Interviewer: How does the starting minibinder sit on its target, the RNA polymerase alpha subunit from Sphingobacterium?

The target sequence, which may be one domain of the subunit, is: MTSSDLSLTALNIDADFIKQAKGMGLETLGDIMDIKLPDLRKKKGFNYIWYSALLEILERLGLLEEFERRQL

The starting design is: NDDEPNTPGQEASAERIRRIIRKLLKLLDKIQARYPKVASDIKYLKNFLKAALKIPAFKRLYRPFRIIVRMLKIVLVQAGLDDEFEKVRRIAQ

The two are predicted to dock like this:
């Protein structure tokens, strides 16, 4: 079970992805799971290329269905 | 690996996905024109689908296609356009 406080750097994922996430104020898996697309879209540095990579990572971690549920 | 030529079964599956993508693009044209609140999001997703049509290898096509459909769910349902996403789901099954 993955802790919501888990830093993104502890997940074996692409460093460029993590750099973009940190630039948007997203440090932990919990930060990602809690943010909704309308709020995320407002952040500087957001783009749908990054967002598609996020969804692929969440699917790999088994978290995509929960993430979608939180998006309402 | 992902760069190997498609088997005949994989080629049939890839062409089925491409036919689905073309149907989705037509539906998304209508959604984009009708619903300004999602128009920019839909424009990006259409461009993503158009790029996916150019992927020859089934192993490289399948995952981006699945992710685009999931992005469409998030975009449309969050905007209160659940009925439009149901049309997407029916096309993509």
């Amino acid at each position: 079970m993955t802790s919501s406080d888990l830093s993104l750097t502890a997940l074996n994922i692409d460093a460029d992805f993590i750099k973009q996430a940190k630039g948007m104020g997203l440090e932990t898996l919990g930060d990602i799971m809690d943010i909704k697309l309308p709020d995320l879209r407002k952040k500087k540095g957001f783009n749908y290329i990054w967002y598609s990579a996020l969804l692929e990572i969440l699917e790999r971690l088994g978290l995509l269905e929960e993430f979608e549920r939180r998006q309402l | 690996n992902d760069d190997e030529p498609n088997t005949p079964g994989q080629e049939a599956s890839a062409e089925r996905i491409r036919r689905i993508i073309r149907k989705l693009l037509k539906l998304l044209d209508k959604i984009q024109a009708r619903y300004p609140k999602v128009a920019s999001d839909i424009k990006y997703l259409k461009n993503f689908l158009k790029a996916a049509l150019k992927i020859p290898a089934f192993k490289r096509l399948y995952r981006p296609f699945r992710i685009i459909v999931r992005m469409l769910k998030i975009v449309l349902v969050q905007a209160g356009l659940d009925d439009e996403f149901e049309k997407v789901r029916r096309i993509a099954q």

Designer: Every structure and outcome here is computed, and none is measured. The binder meets a mostly helical surface with its second and third helices. From helix 2, D41 and Y44 touch the target's Y48, and D41 also pairs with the target's R41. Helix 3 lays I67, M71 and I74 across a patch that includes target residues L37, Y51, L55 and F67. Alongside, the binder's R66, R70 and K73 face the target's acidic E59 and E68, while its V77 and Q78 reach the end of the target chain.

Interviewer: What happens with K73R, in the binder's helix 3?

Designer: It is predicted to be neutral. Lysine and arginine each form a salt bridge with the target's E68, so either positive side chain seems to serve. The starting sequence remains the best design so far.

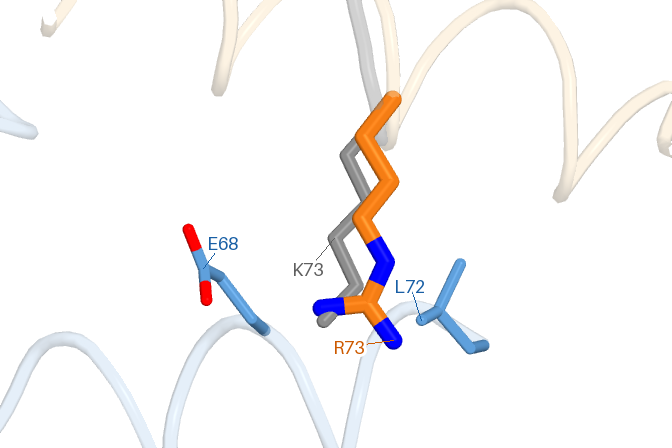
K73R is shown with the old side chain in gray, the new one in orange, and target residues E68 and L72 in blue. Throughout, dashed lines are the polar contacts of just the one model drawn; the text follows the consensus of the predictions, so the two can differ.

Interviewer: And P64R, in the same helix?

Designer: Predicted affinity increases greatly. The proline has no steady contact with the target, whereas arginine forms a salt bridge with the target's E56. The edit also restores a backbone NH and removes a rigid ring that often strains helices, so the gain could come from the new charge, the loss of proline, or both. P64R is carried forward.

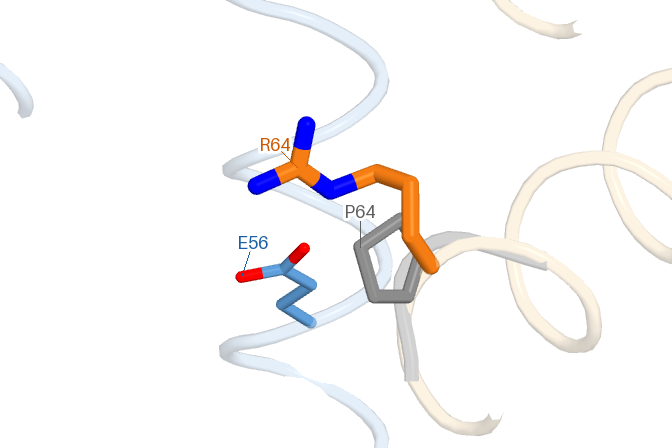
P64R is shown with target residue E56.

Interviewer: On that background, what does F48L do in helix 2?

Designer: This mutant outperforms the best design so far in silico. Phenylalanine touches the target's Y48, I49 and S52, while leucine keeps only Y48. Nearby, the binder's L45 comes against that tyrosine, and helix 3 both gains and loses contacts, mostly around the target's E68. The smaller side chain may let the helices settle more comfortably. The best design so far is now P64R/F48L.

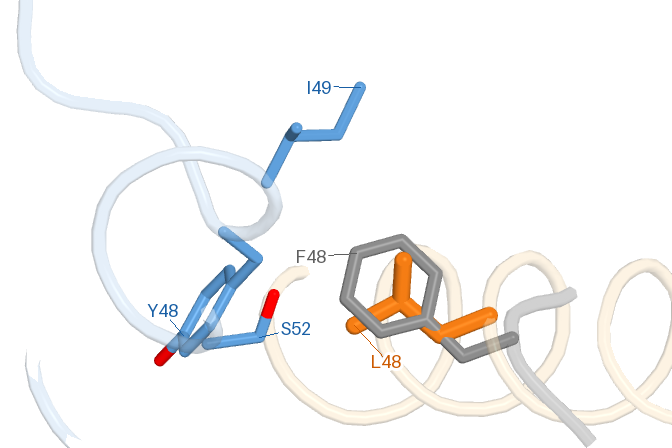
F48L is shown with target residues Y48, I49 and S52.

Interviewer: How does K73R fare with those edits in place?

Designer: Predicted affinity is essentially unchanged. Arginine keeps the salt bridge to the target's E68 and the contact with its L72, though it lies less closely against the glutamate. K73 stays.

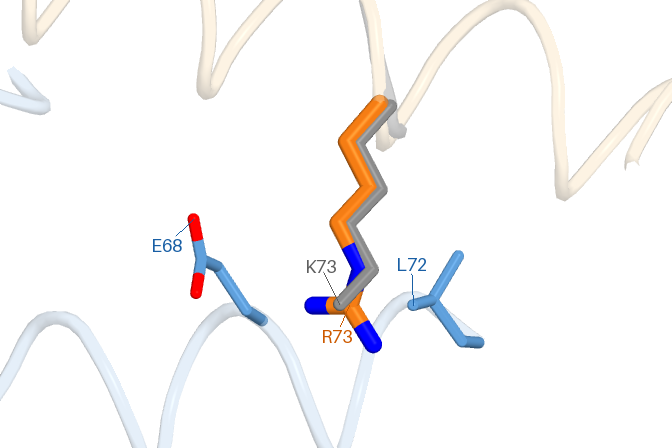
K73R is shown beside target residues E68 and L72.

Interviewer: What about R63Y, in helix 3?

Designer: It is predicted to destabilize the complex severely. The binder's R63 rests against the target's E56 and forms a salt bridge with it. Tyrosine hydrogen-bonds to that glutamate's backbone and also touches the target's E59, but it brings no charge. On such an acidic patch, these contacts probably cannot replace an ion pair, and R63 is retained.

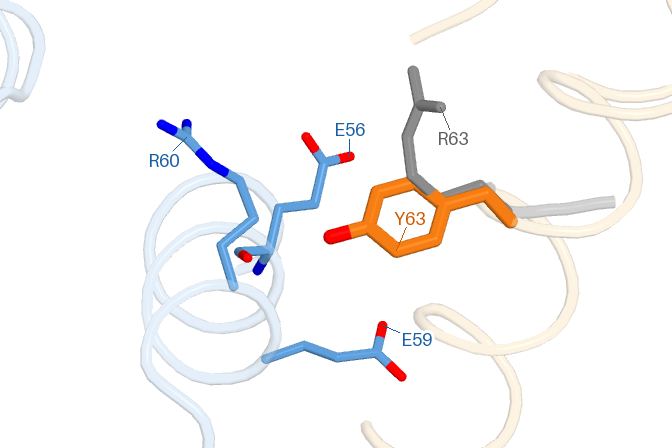
R63Y is shown with target residues E56, E59 and R60.

Interviewer: Over in helix 2, what comes of S40R?

Designer: The mutant performs about the same in silico. Neither serine nor arginine holds a lasting contact with the target, so the added charge appears to find no partner. The edit is left out.

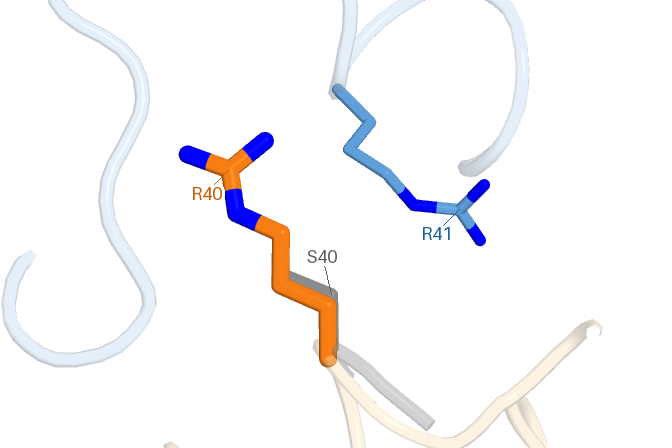
S40R is shown with target residue R41.

Interviewer: And D41F, one residue along?

Designer: This is predicted to be strongly deleterious. Aspartate forms a salt bridge with the target's R41 and a hydrogen bond with its Y48. Phenylalanine touches both but can make neither bond, which likely accounts for much of the loss. The binder's L45 and L48 also come away from the target's Y48, and its R63 no longer pairs with the target's E56.

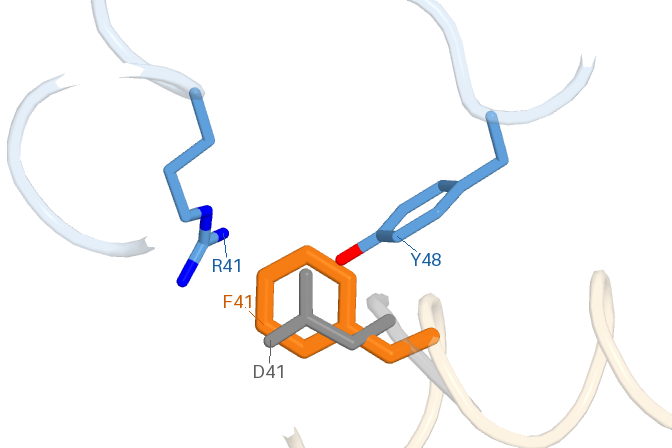
D41F is shown with target residues R41 and Y48.

Interviewer: What does Q78F do, far along helix 3?

Designer: Predicted affinity decreases sharply. Glutamine lies against the target's P38 and hydrogen-bonds to both the backbone and the side chain of the target's Q71. Phenylalanine still touches those residues and reaches the target's K36 too, but its ring cannot supply those bonds. The site seems to value the amide more than extra bulk.

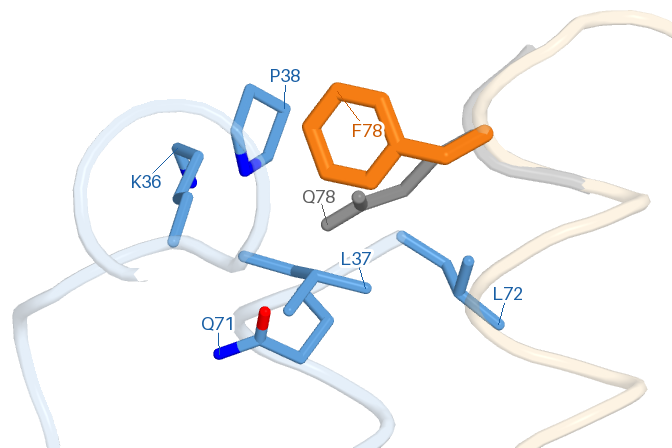
Q78F is shown with target residues K36, L37, P38, Q71 and L72.

Interviewer: How about A12V, in helix 1?

Designer: It is predicted to be neutral. Neither residue engages the target steadily, and the binder apparently accommodates the larger side chain without benefit. P64R/F48L remains the best design so far.

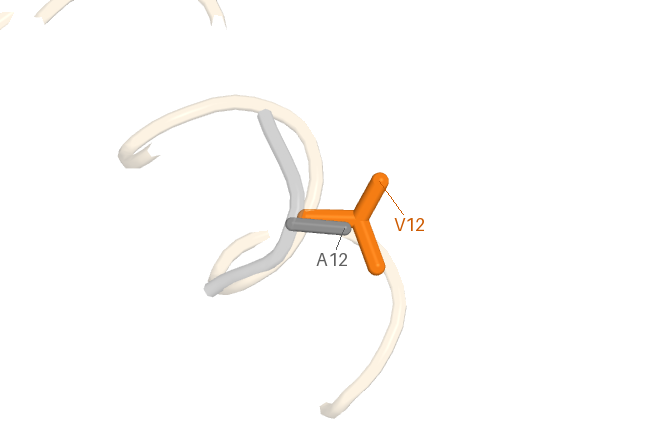
A12V is shown with no target residue close enough to be drawn.

Interviewer: Returning to helix 2, what happens with D41L?

Designer: The mutant underperforms by a wide margin in silico. Leucine branches much as aspartate does and still touches the target's R41 and Y48, but the salt bridge and hydrogen bond disappear. With no contacts lost elsewhere, the missing carboxylate is the likely cause.

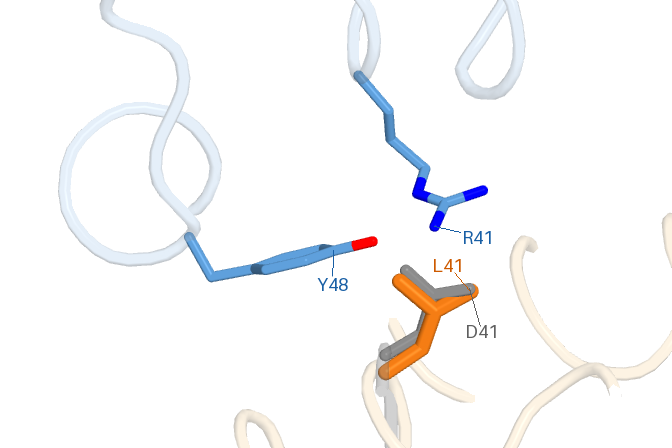
D41L is shown with target residues R41 and Y48.

Interviewer: And D41E?

Designer: It too is predicted to destabilize the complex greatly. Glutamate preserves the salt bridge to the target's R41 but loses the hydrogen bond to its Y48, and the binder's L45 and L48 lose touch with that tyrosine. Charge alone appears insufficient. The shorter aspartate probably holds its carboxylate where it can serve both partners, and D41 stays.

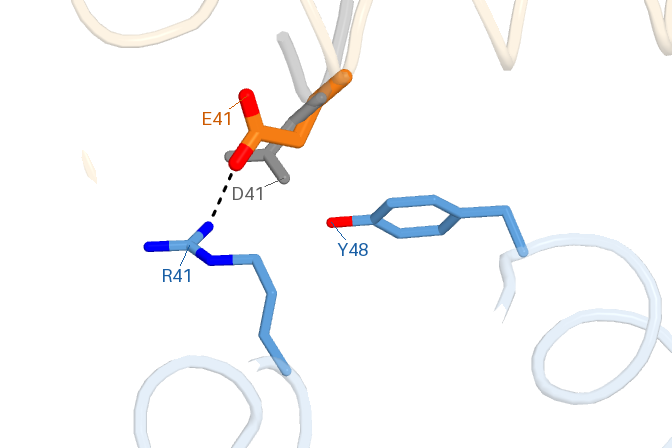
D41E is shown with target residues R41 and Y48.

Interviewer: What is the result for I74V, in helix 3?

Designer: Predicted affinity decreases steeply. Isoleucine fits against the target's L37, F67 and Q71, and valine, a carbon shorter, no longer reaches F67. Elsewhere, the binder's L45 and L48 leave the target's Y48, and its R70 replaces K73 in lying against the target's E68. A plausible reading is that underfilling this hydrophobic site shifts how the whole binder sits.

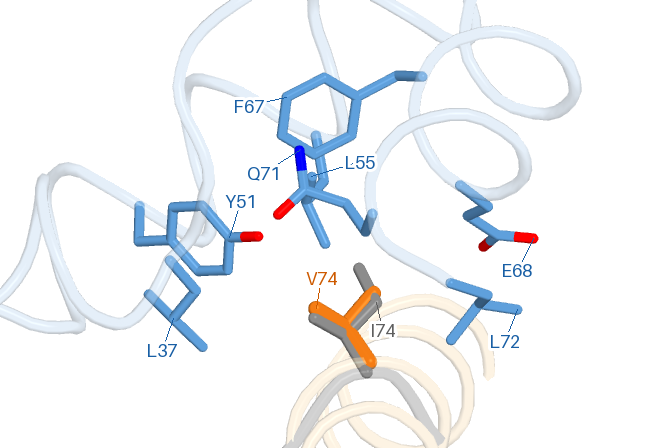
I74V is shown with target residues including L37, Y51, L55, F67 and Q71.

Interviewer: What about Y44S, in helix 2?

Designer: It is predicted to be beneficial. Tyrosine and serine both touch the target's Y48, so the contacts do not explain the gain. A small residue may simply leave that target ring more room. The edit is kept, making P64R/F48L/Y44S the best design so far.

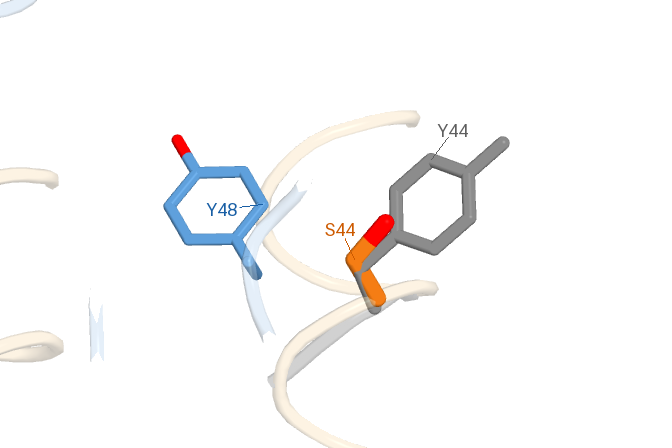
Y44S is shown with target residue Y48.

Interviewer: From there, how does I67Q do in helix 3?

Designer: It underperforms in silico. Isoleucine covers the target's S52, L55 and E56, and glutamine trades that for a hydrogen bond to the target's E59. The binder's R64 also loses its salt bridge, and its M71 parts from the target's Y48. The new polar bond seems a poor exchange for close nonpolar packing.

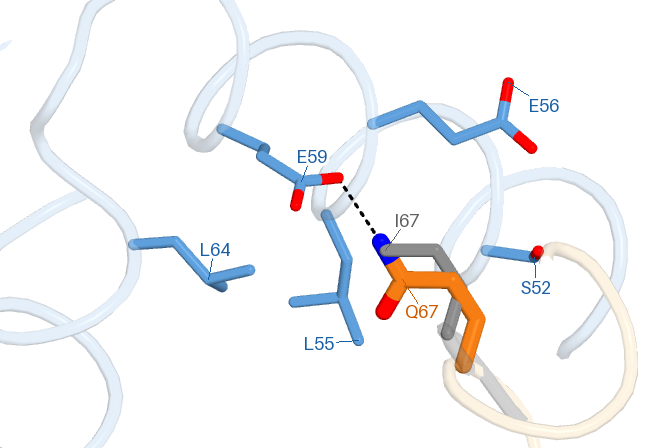
I67Q is shown with target residues S52, L55, E56, E59 and L64.

Interviewer: What does D41L do now that the binder carries S44?

Designer: It is predicted to be deleterious, though the drop is more moderate than on the earlier background. Leucine again touches the target's R41 and Y48 without bonding to either, and the binder's V75 loses contact with that tyrosine. The preference for aspartate appears to survive the change of neighbor.

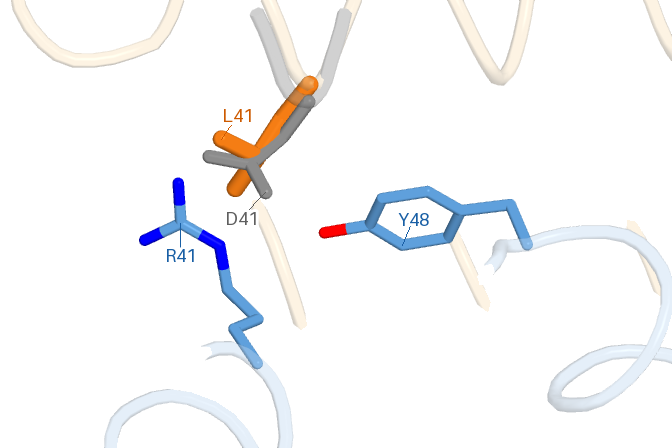
D41L is shown beside target residues R41 and Y48.

Interviewer: And R64H, in helix 3?

Designer: Predicted affinity holds about level. Histidine only grazes the target's E56, so the salt bridge is gone, and the binder's M71 slips from the target's Y48 and L55. This suggests that the large gain from P64R owes more to removing proline than to adding an ion pair. R64 stays, since histidine offers no advantage.

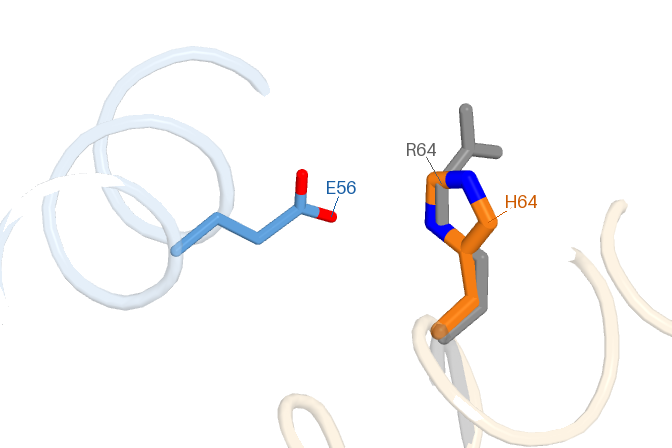
R64H is shown with target residue E56.

Interviewer: Further along that helix, what comes of V75I?

Designer: It is predicted to neither stabilize nor destabilize the complex appreciably. Both side chains lean on the target's Y48, while the mutant's M71 loses contact with the target's L55. There seems to be room for the extra carbon but no reward for it, and V75 is retained.

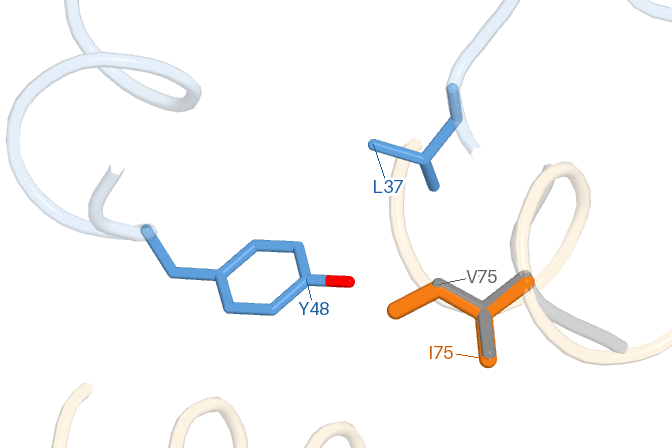
V75I is shown with target residues L37 and Y48.

Interviewer: How about V77L, also in helix 3?

Designer: The mutant roughly matches the best design so far in silico. Leucine meets the target's L72 just as valine does, and the binder's M71 again separates from the target's L55. Either aliphatic residue appears adequate, so V77 stays.

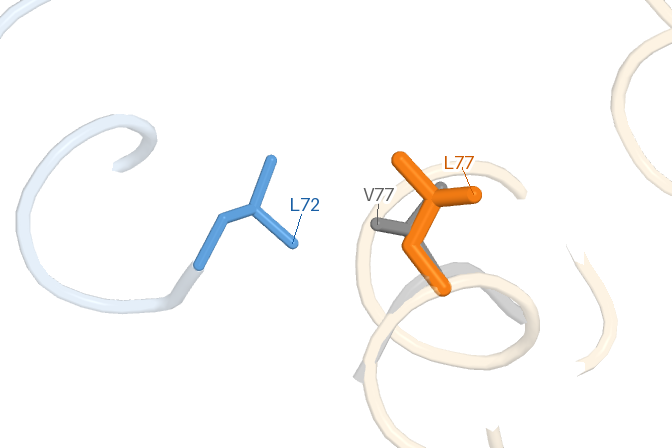
V77L is shown with target residue L72.

Interviewer: What happens with L48F, which restores the starting residue in helix 2?

Designer: Predicted affinity decreases. Phenylalanine reaches beyond the target's Y48 to its I49 and S52, but the binder's R63 loses its salt bridge to the target's E56, and the binder's M71 leaves the target's Y48. The ring may gain local contact at the expense of the wider fit. The swap favors leucine in both directions.

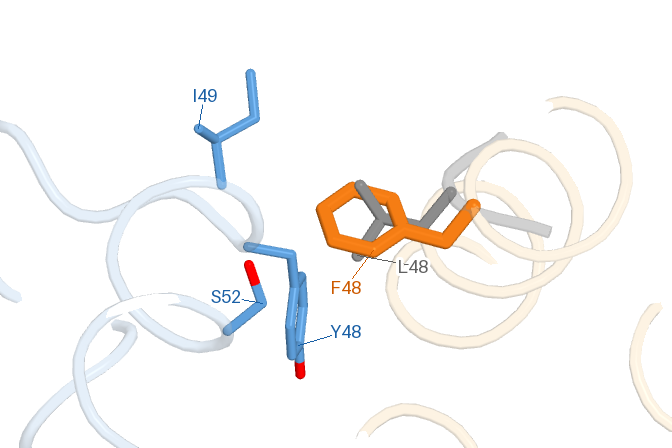
L48F is shown with target residues Y48, I49 and S52.

Interviewer: Which design ranks best overall?

Designer: It is P64R/F48L/Y44S, which far outperforms the start in silico and has a confidently predicted interface.

Its sequence is: NDDEPNTPGQEASAERIRRIIRKLLKLLDKIQARYPKVASDIKSLKNLLKAALKIPAFKRLYRRFRIIVRMLKIVLVQAGLDDEFEKVRRIAQ

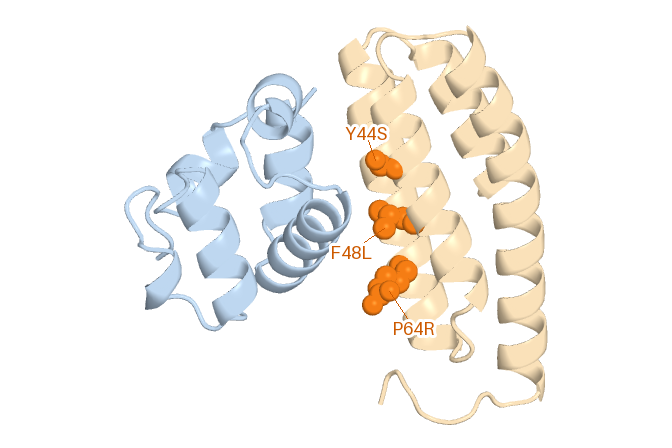
The whole final complex is shown with the target in pale blue, the binder in pale orange, and the side chains changed by P64R/F48L/Y44S as orange spheres.

Interviewer: So what does this target want from a binder?

Designer: On the binder's helix 2, the predictions favor aspartate at position 41, where it bonds to both R41 and Y48 of the target. Hydrophobic replacements do worse, and so does glutamate. Around that target tyrosine they favor modest side chains, with serine at binder position 44 and leucine at 48 preferred over the starting aromatics.

On helix 3, they favor a hydrophobic strip with isoleucine at 67 and 74, on either side of M71, which contacts the target but is never varied. Beyond it, glutamine at 78 supplies hydrogen bonds to the target's Q71. Positive side chains line the target's acidic E56, E59 and E68, with arginine clearly preferred to tyrosine at binder position 63 and either lysine or arginine serving at 73. Position 64 accepts arginine or histidine, and 75 and 77 tolerate slightly larger aliphatic residues.

The predictions argue against proline at binder position 64, a polar amide at 67, a shorter side chain at 74, and aromatic rings in place of the charged or hydrogen-bonding groups at 41, 63 and 78. They favor side chains whose length and chemistry match the site, even over ones that touch more of the target.